The target is dTDP-glucose synthase from Cyanophyceae.

Target sequence: MRGEIDANSQVIGRVQIGQGSKIINSTIRGPVIIGENCHIENCFIGPYSSVANGVKLIDADIEHSVILKDATIIGIHQRIVDSVIGRRAKLEIAPQRPKALRFMIGDDSHVELV

Starting minibinder sequence: GKEGRPPVMKLNFGGKTYPLYNGDDAIKFIKVVVDNNKDFDKEDALEFLDRMLFPFEDEEHSEEKKEKLIELLDQ

This is the structural model for those sequences.
Amino acid sequence: MRGEIDANSQVIGRVQIGQGSKIINSTIRGPVIIGENCHIENCFIGPYSSVANGVKLIDADIEHSVILKDATIIGIHQRIVDSVIGRRAKLEIAPQRPKALRFMIGDDSHVELV
Amino acid sequence: GKEGRPPVMKLNFGGKTYPLYNGDDAIKFIKVVVDNNKDFDKEDALEFLDRMLFPFEDEEHSEEKKEKLIELLDQ
């Protein structure tokens, strides 16, 4: 593997990591490509995901998605799937999340929050 | 889908779902993204393609597909 990968991280399968990228306390399951100068911390990045140069991912769970260059995703506590995140996009959970969001949903439900 | 098999990936963009089975599907999808984002230049589109081809293991034909994308974007 290339880039800086800390001892708490796991890289499994076909994964390419560009120069200058840092992988901290994260799991990556290939096929995944990660560009140059990315910061990936406390993340899960699942198969068929691509992360372009300069992307910052913190506390993110991603699979089957394309993250374009210089995007930032911080603290999105739901899995991001089947998505294209545009260049320089900024996806964040507000510092104070309302506690009013409660789910009383039936069996076999699948919830996807945007 | 093609032959009833699942696609390699599905991407949601603009309220539509795009199943991708191969690198040619990636080219078509990138055209859709570029057409809906006017500041997306050719360099960005080629970098987008390059990264999308990796999961499809279609790197062997990457230069051919890059030329195809450029031709499509120039229309």

All structures and outcomes here are computed, from an assessment of the modelled interface, rather than measured.

Step 1. What happens when the starting design, our first reference, receives M9A and K10R in its first strand and E47H in its second helix?

Prediction: Predicted affinity decreases sharply, and the mutations are discarded. In the reference, binder Met9 rests against target Tyr48 and His64, Glu47 forms a salt bridge with target Lys69, and Lys10 only grazes the target. The mutant cannot be placed reliably. Losing methionine's bulk or glutamate's charge could matter, but the three effects cannot be separated.

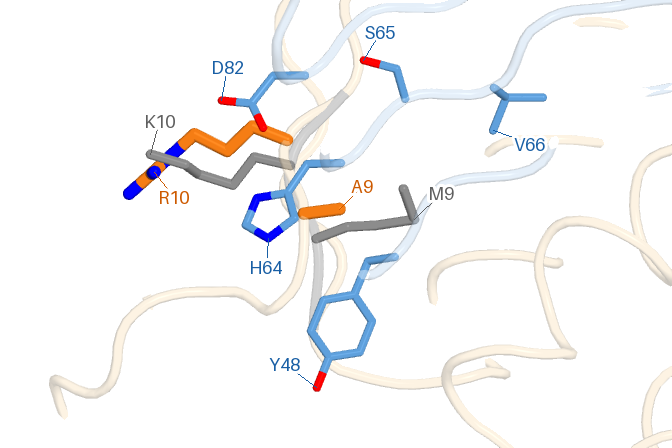
M9A and K10R near target Tyr48, His64 and Asp82, with old side chains in gray, new ones in orange and target residues in blue. Only one of the repeated predictions is pictured each time, with dashes for its possible hydrogen bonds; the text follows the consensus of the predictions, so the two can differ.

Step 2. How does N12G, in the binder's first strand, affect binding?

Prediction: It is predicted to impair binding and is not kept. Binder Asn12 pairs backbone to backbone with target Asp82, and its side chain also hydrogen-bonds to that backbone. With glycine, no dependable binding arrangement emerges. Removing the side chain and making the strand more flexible may both weaken this attachment.

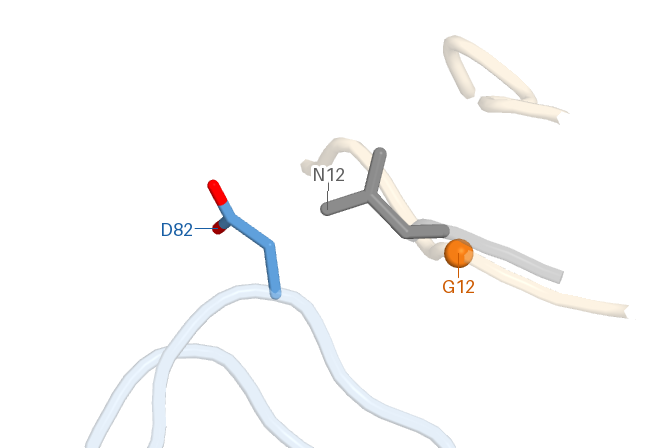
N12G beside target Asp82.

Step 3. What follows from combining K10R with D44L and R51D in the second helix?

Prediction: Predicted affinity is much lower, so the reference stands. Binder Asp44 forms salt bridges with target Lys69 and Arg87, which leucine cannot do. Binder Arg51 lies against target Ile33 and Ala52 and hydrogen-bonds to Asn53, whereas aspartate is shorter and oppositely charged. The mutant's position on the target is uncertain, and no single mutation can be blamed.

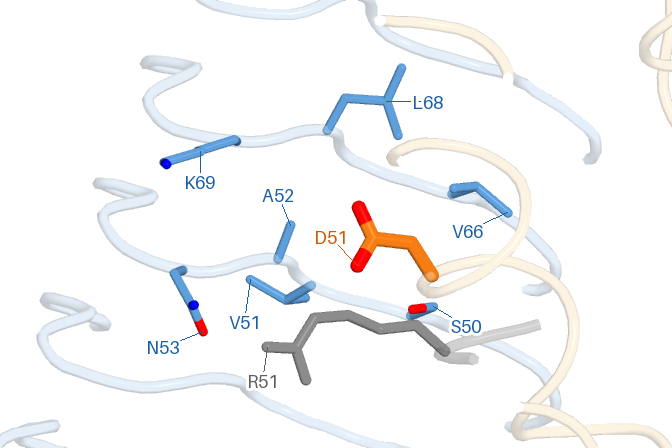
R51D amid target Ser50, Ala52, Asn53 and Lys69.

Step 4. What does F40Y do in the loop before the binder's second helix?

Prediction: Predicted affinity is about the same, and Phe40 stays. Phenylalanine touches target Leu68 and Arg87, while tyrosine touches only Arg87. Binder Asp39 loses its backbone hydrogen bond to Arg87, and binder Phe13 gains contact with target Val84. The added hydroxyl seems tolerated but brings no advantage.

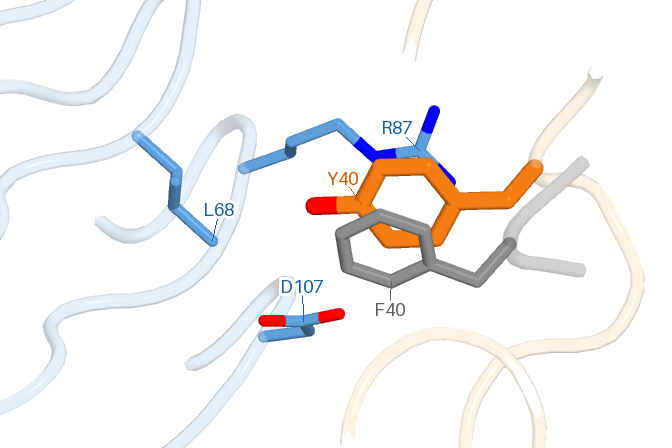
F40Y with target Leu68, Arg87 and Asp107.

Step 5. What is the effect of L11F in the first strand?

Prediction: There is little change in predicted affinity, so Leu11 remains. The leucine sits against target Val66, Asp82 and Val84, and phenylalanine extends this to Ser65. Contacts elsewhere come and go, with binder Asn12 losing its side-chain hydrogen bond to target Asp82. The valine surface appears to accept either hydrophobic residue.

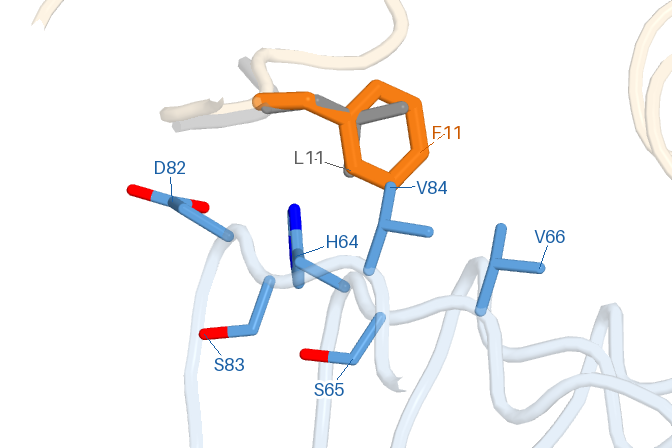
L11F facing target Ser65, Val66, Asp82 and Val84.

Step 6. How does the design respond to R51Q in the second helix?

Prediction: Predicted affinity increases, and this design becomes the reference. Arginine reached target Ile33, Ala52 and Asn53. Glutamine instead settles against Ser50 and Ala52, hydrogen-bonding to the Ser50 side chain and the backbones of Ser50 and Ile67. Its neutral amide can both donate and accept hydrogen bonds, which may suit these polar groups in this design.

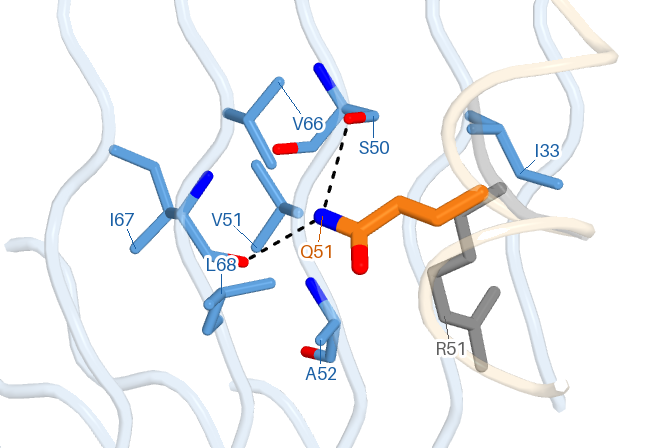
R51Q with target Ile33, Ser50, Ala52 and Ile67.

Step 7. What comes of P55Y, further along the same helix?

Prediction: The mutation is predicted to impair binding severely and is dropped. Binder Pro55 touches target Tyr48. Tyrosine also spreads over Pro31, Val32, Ile33 and Ser50 and hydrogen-bonds to the backbones of Ile33 and Ser49. However, binder Glu57 loses its salt bridge with target Arg14, and binder Gln51 its bond to the Ser50 backbone. The large ring may disturb the helix's fit despite touching more of the target.

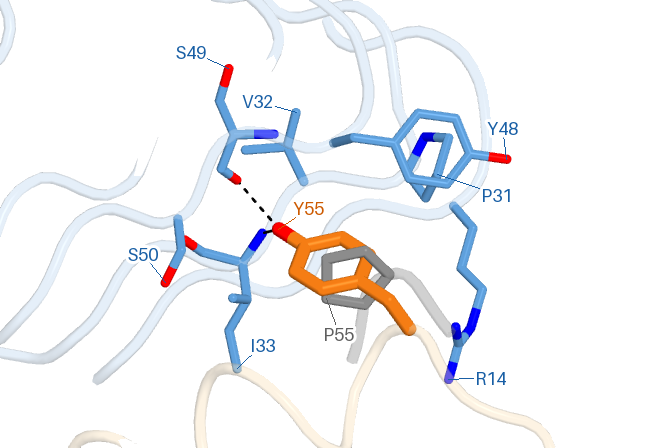
P55Y among target Pro31, Ile33, Tyr48 and Ser49.

Step 8. What does the charge reversal K10E do in the first strand?

Prediction: Predicted affinity holds roughly steady, and Lys10 is retained. Lysine and glutamate both merely skim target His64 and Asp82, which probably explains why the charge matters so little.

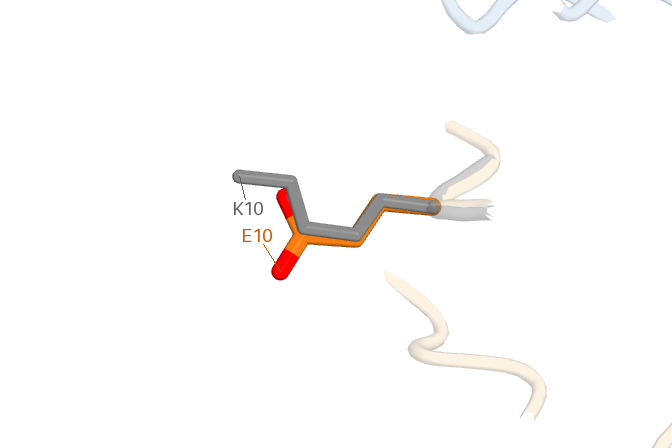
K10E, with no target residue near enough to be drawn.

Step 9. How does P55V in the second helix fare?

Prediction: Predicted affinity increases greatly, giving a new reference that carries R51Q and P55V. Like proline, valine touches target Tyr48. Elsewhere, binder Met9 gains contact with target Ser65, Phe13 with Val84, and Gln51 with Ile33. The gain comes despite losing the salt bridges from binder Asp44 to Arg87 and Glu47 to Lys69, and Gln51's bond to the Ser50 backbone. Valine may let the helix settle better by restoring the backbone NH that proline lacks, without tyrosine's bulk.

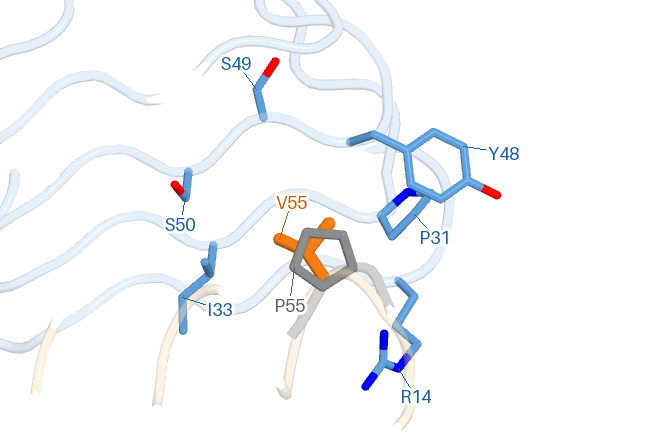
P55V near target Pro31, Ile33 and Tyr48.

Step 10. What happens with E67K in the binder's third helix?

Prediction: Predicted affinity is essentially unchanged, and the mutation is set aside. Neither side chain makes lasting contact with the target. The salt bridge between binder Asp44 and target Arg87 returns, without evident benefit.

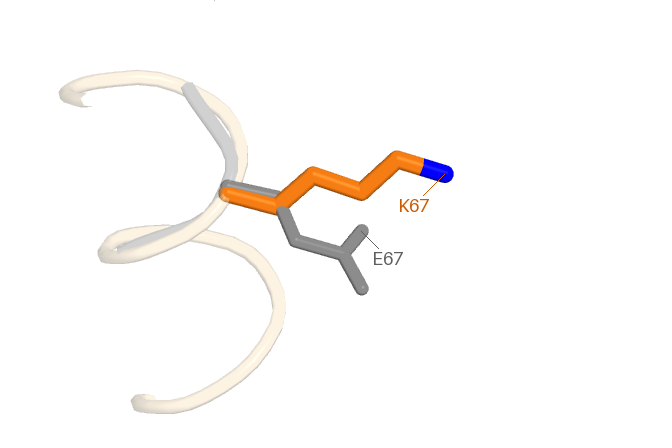
E67K, with no target residue within drawing range.

Step 11. What is the result of E57G in the loop after the second helix?

Prediction: The design keeps a similar predicted affinity, and the reference is unchanged. Binder Glu57 leans on target Arg14, which glycine hardly reaches. Binder Glu59 loses its salt bridge to that arginine, while the Val55 backbone gains a hydrogen bond to it. These changes may offset one another.

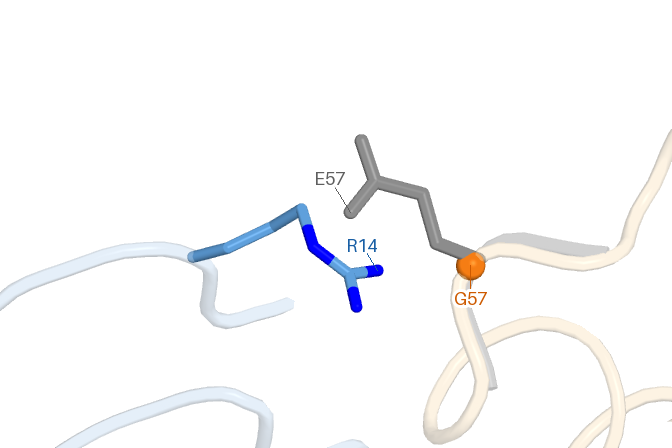
E57G next to target Arg14.

Step 12. What do N37D, in the loop before the second helix, and F48L and F56L, within that helix, do together?

Prediction: They are predicted to improve binding, and all three join the reference. Binder Asn37 only brushed target Arg87, whereas the negatively charged aspartate forms a salt bridge with it. Binder Asp44 regains its own bridge to Arg87 as Asp39 loses one. Leu48 keeps the old phenylalanine's contact with target Leu68 but gives up Val66, and binder position 56 has no stable contact before or after. Binder Val55 now also touches target Ile33. Better charge pairing and repacking are both plausible causes, but no mutation is tested alone.

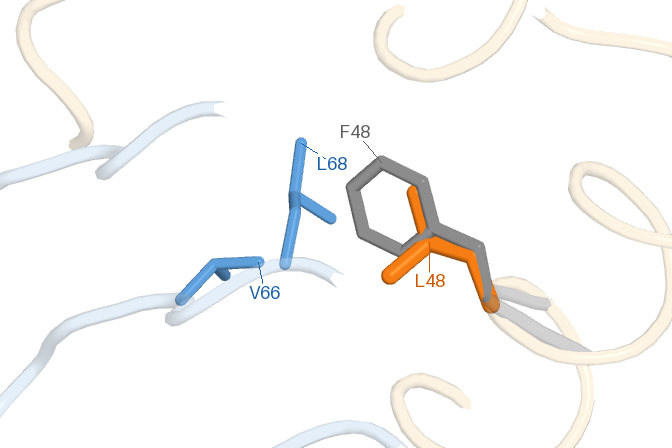
F48L beside target Val66 and Leu68.

Step 13. How does E71K in the third helix affect the design?

Prediction: Predicted affinity scarcely moves, so Glu71 stays. As at binder position 67, neither glutamate nor lysine engages the target steadily, leaving the charge little apparent role in the interface.

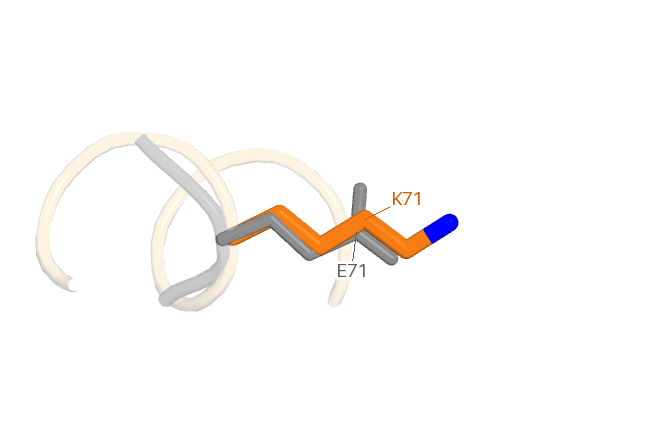
E71K, with no target residue close enough to show.

Step 14. What happens when Q51R restores the starting residue in the second helix?

Prediction: Predicted affinity is about level with the reference, which keeps glutamine. Binder Gln51 now rests against target Ile33 and Ser50 and hydrogen-bonds to the Val51 backbone. Arginine touches Ile33 and Ala52 without that bond. Glutamine's advantage in step 6 therefore seems to depend on the surrounding binder residues, which have since changed.

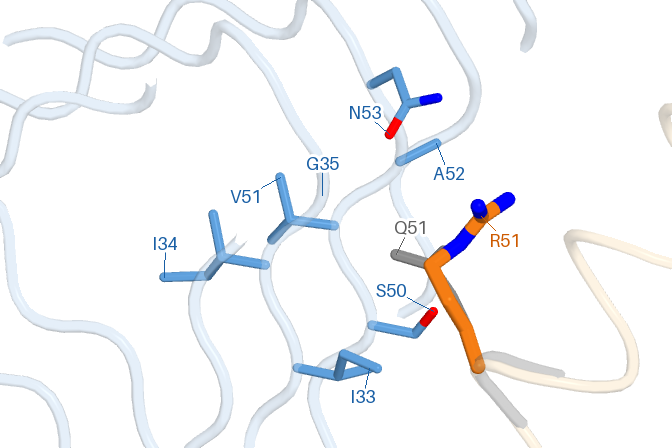
Q51R near target Ile33, Ser50, Val51 and Ala52.

Step 15. And what does Q51F do at the same position?

Prediction: No clear change in predicted affinity results, and Gln51 remains. Phenylalanine cannot make glutamine's hydrogen bond, but it covers target Ile33, Gly35, Ser50, Val51 and Ala52. Broader packing may compensate for the missing polar interaction.

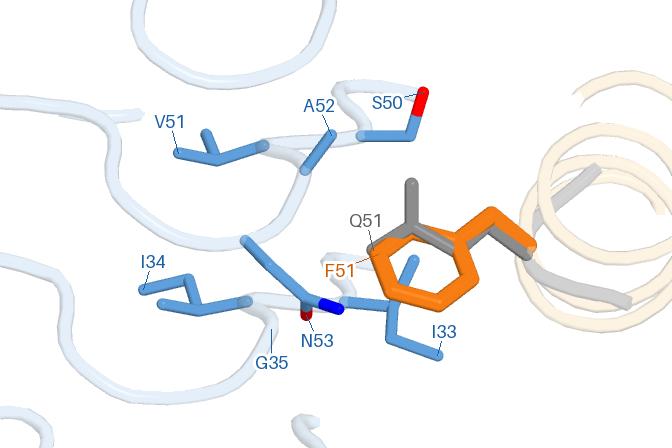
Q51F with target Ile33, Gly35, Ser50, Val51 and Ala52.

Step 16. What is the combined effect of the loop mutations D37E and D39E and of V55A in the second helix?

Prediction: Predicted affinity is lower, and none is adopted. Glutamate at binder position 37 keeps the charge but loses the salt bridge with target Arg87. Position 39 retains its backbone hydrogen bond to Arg87, as expected for a bond that needs no particular side chain. Binder Ala55 still touches target Tyr48 but no longer reaches Ile33. Either loss could contribute.

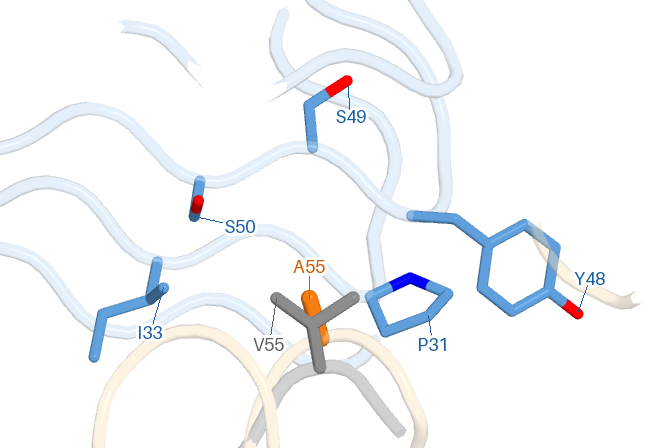
V55A near target Ile33 and Tyr48.

Step 17. How does L11D in the first strand affect binding?

Prediction: Predicted affinity decreases steeply, and leucine is kept. Binder Leu11 covers target Val66 and Val84, while aspartate finds no stable contact. Binder Met9 also leaves target Tyr48, and Asn12 loses its hydrogen bonds to Asp82. Since phenylalanine is tolerated here, the likely problem is a short, charged side chain facing a nonpolar patch, which loosens the neighbouring strand contacts too.

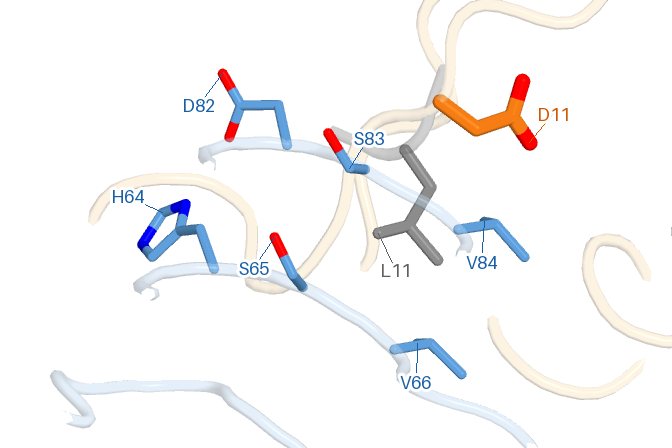
L11D facing target Val66, Asp82 and Val84.

Step 18. What follows from F13Y in the first strand with F54W and V55S in the second helix?

Prediction: The combination is predicted to impair binding and is not carried forward. Binder Tyr13 preserves the contact with target Val84. Trp54 keeps the phenylalanine's contacts with target Arg14, Val15, Gln16 and Ile33, but trades packing against Val32 for a hydrogen bond to its backbone. Ser55 keeps target Tyr48 and hydrogen-bonds to Ser50, but loses Ile33. That loss echoes step 16, although neither step isolates position 55.

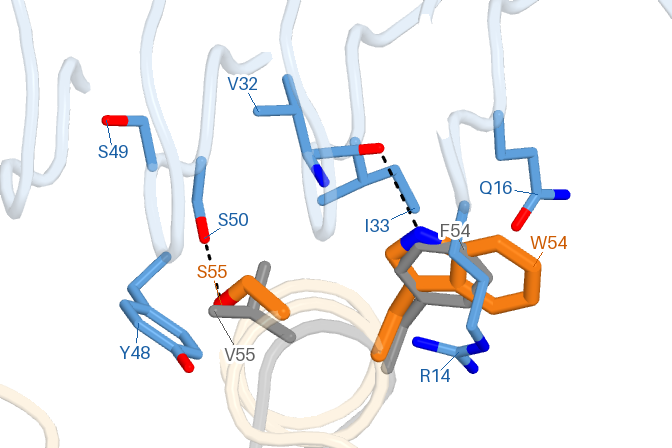
F54W and V55S with target Arg14, Val32, Ile33, Tyr48 and Ser50.

The best design overall is the reference from step 12. It carries N37D, F48L, R51Q, P55V and F56L, and its predicted affinity is far higher than that of the starting design.

Final sequence: GKEGRPPVMKLNFGGKTYPLYNGDDAIKFIKVVVDNDKDFDKEDALELLDQMLFVLEDEEHSEEKKEKLIELLDQ

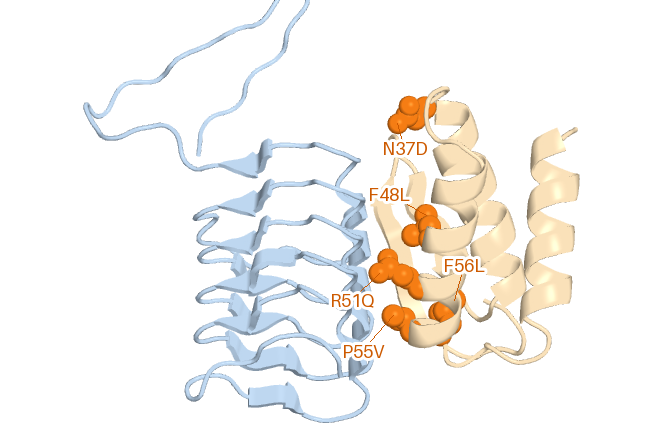
The whole final complex, with the target in pale blue, the binder in pale orange and side chains that differ from the start as orange spheres.

For this target, the predictions favor a binder strand held by hydrophobic packing and backbone pairing. Binder position 11 needs a nonpolar side chain, leucine or phenylalanine, over target Val66 and Val84, and Asn12 is best kept for its bonds to Asp82. Binder Val8 and Met9 cover target Tyr48, while Phe13 and Phe29 meet Val84.

On the second helix, the predictions favor a compact hydrophobic residue at position 55, with valine against target Ile33 and Tyr48. Binder Phe54 spans target Arg14 to Gln16, Val32 and Ile33, and Leu48 joins Phe40 on target Leu68. Binder position 51 accepts glutamine, arginine or phenylalanine in the final design. Acidic binder residues complement the target's basic ones: Asp37 and Asp44 at Arg87, Asp44 at Lys69, and Glu59 at Arg14, though individual salt bridges can be lost without a predicted penalty.

The predictions argue against aspartate at binder position 11, glycine at 12 and tyrosine at 55, and less certainly against alanine or serine at 55. Charge reversals at binder positions 10, 67 and 71 offer little, and extra contacts alone do not ensure higher predicted affinity.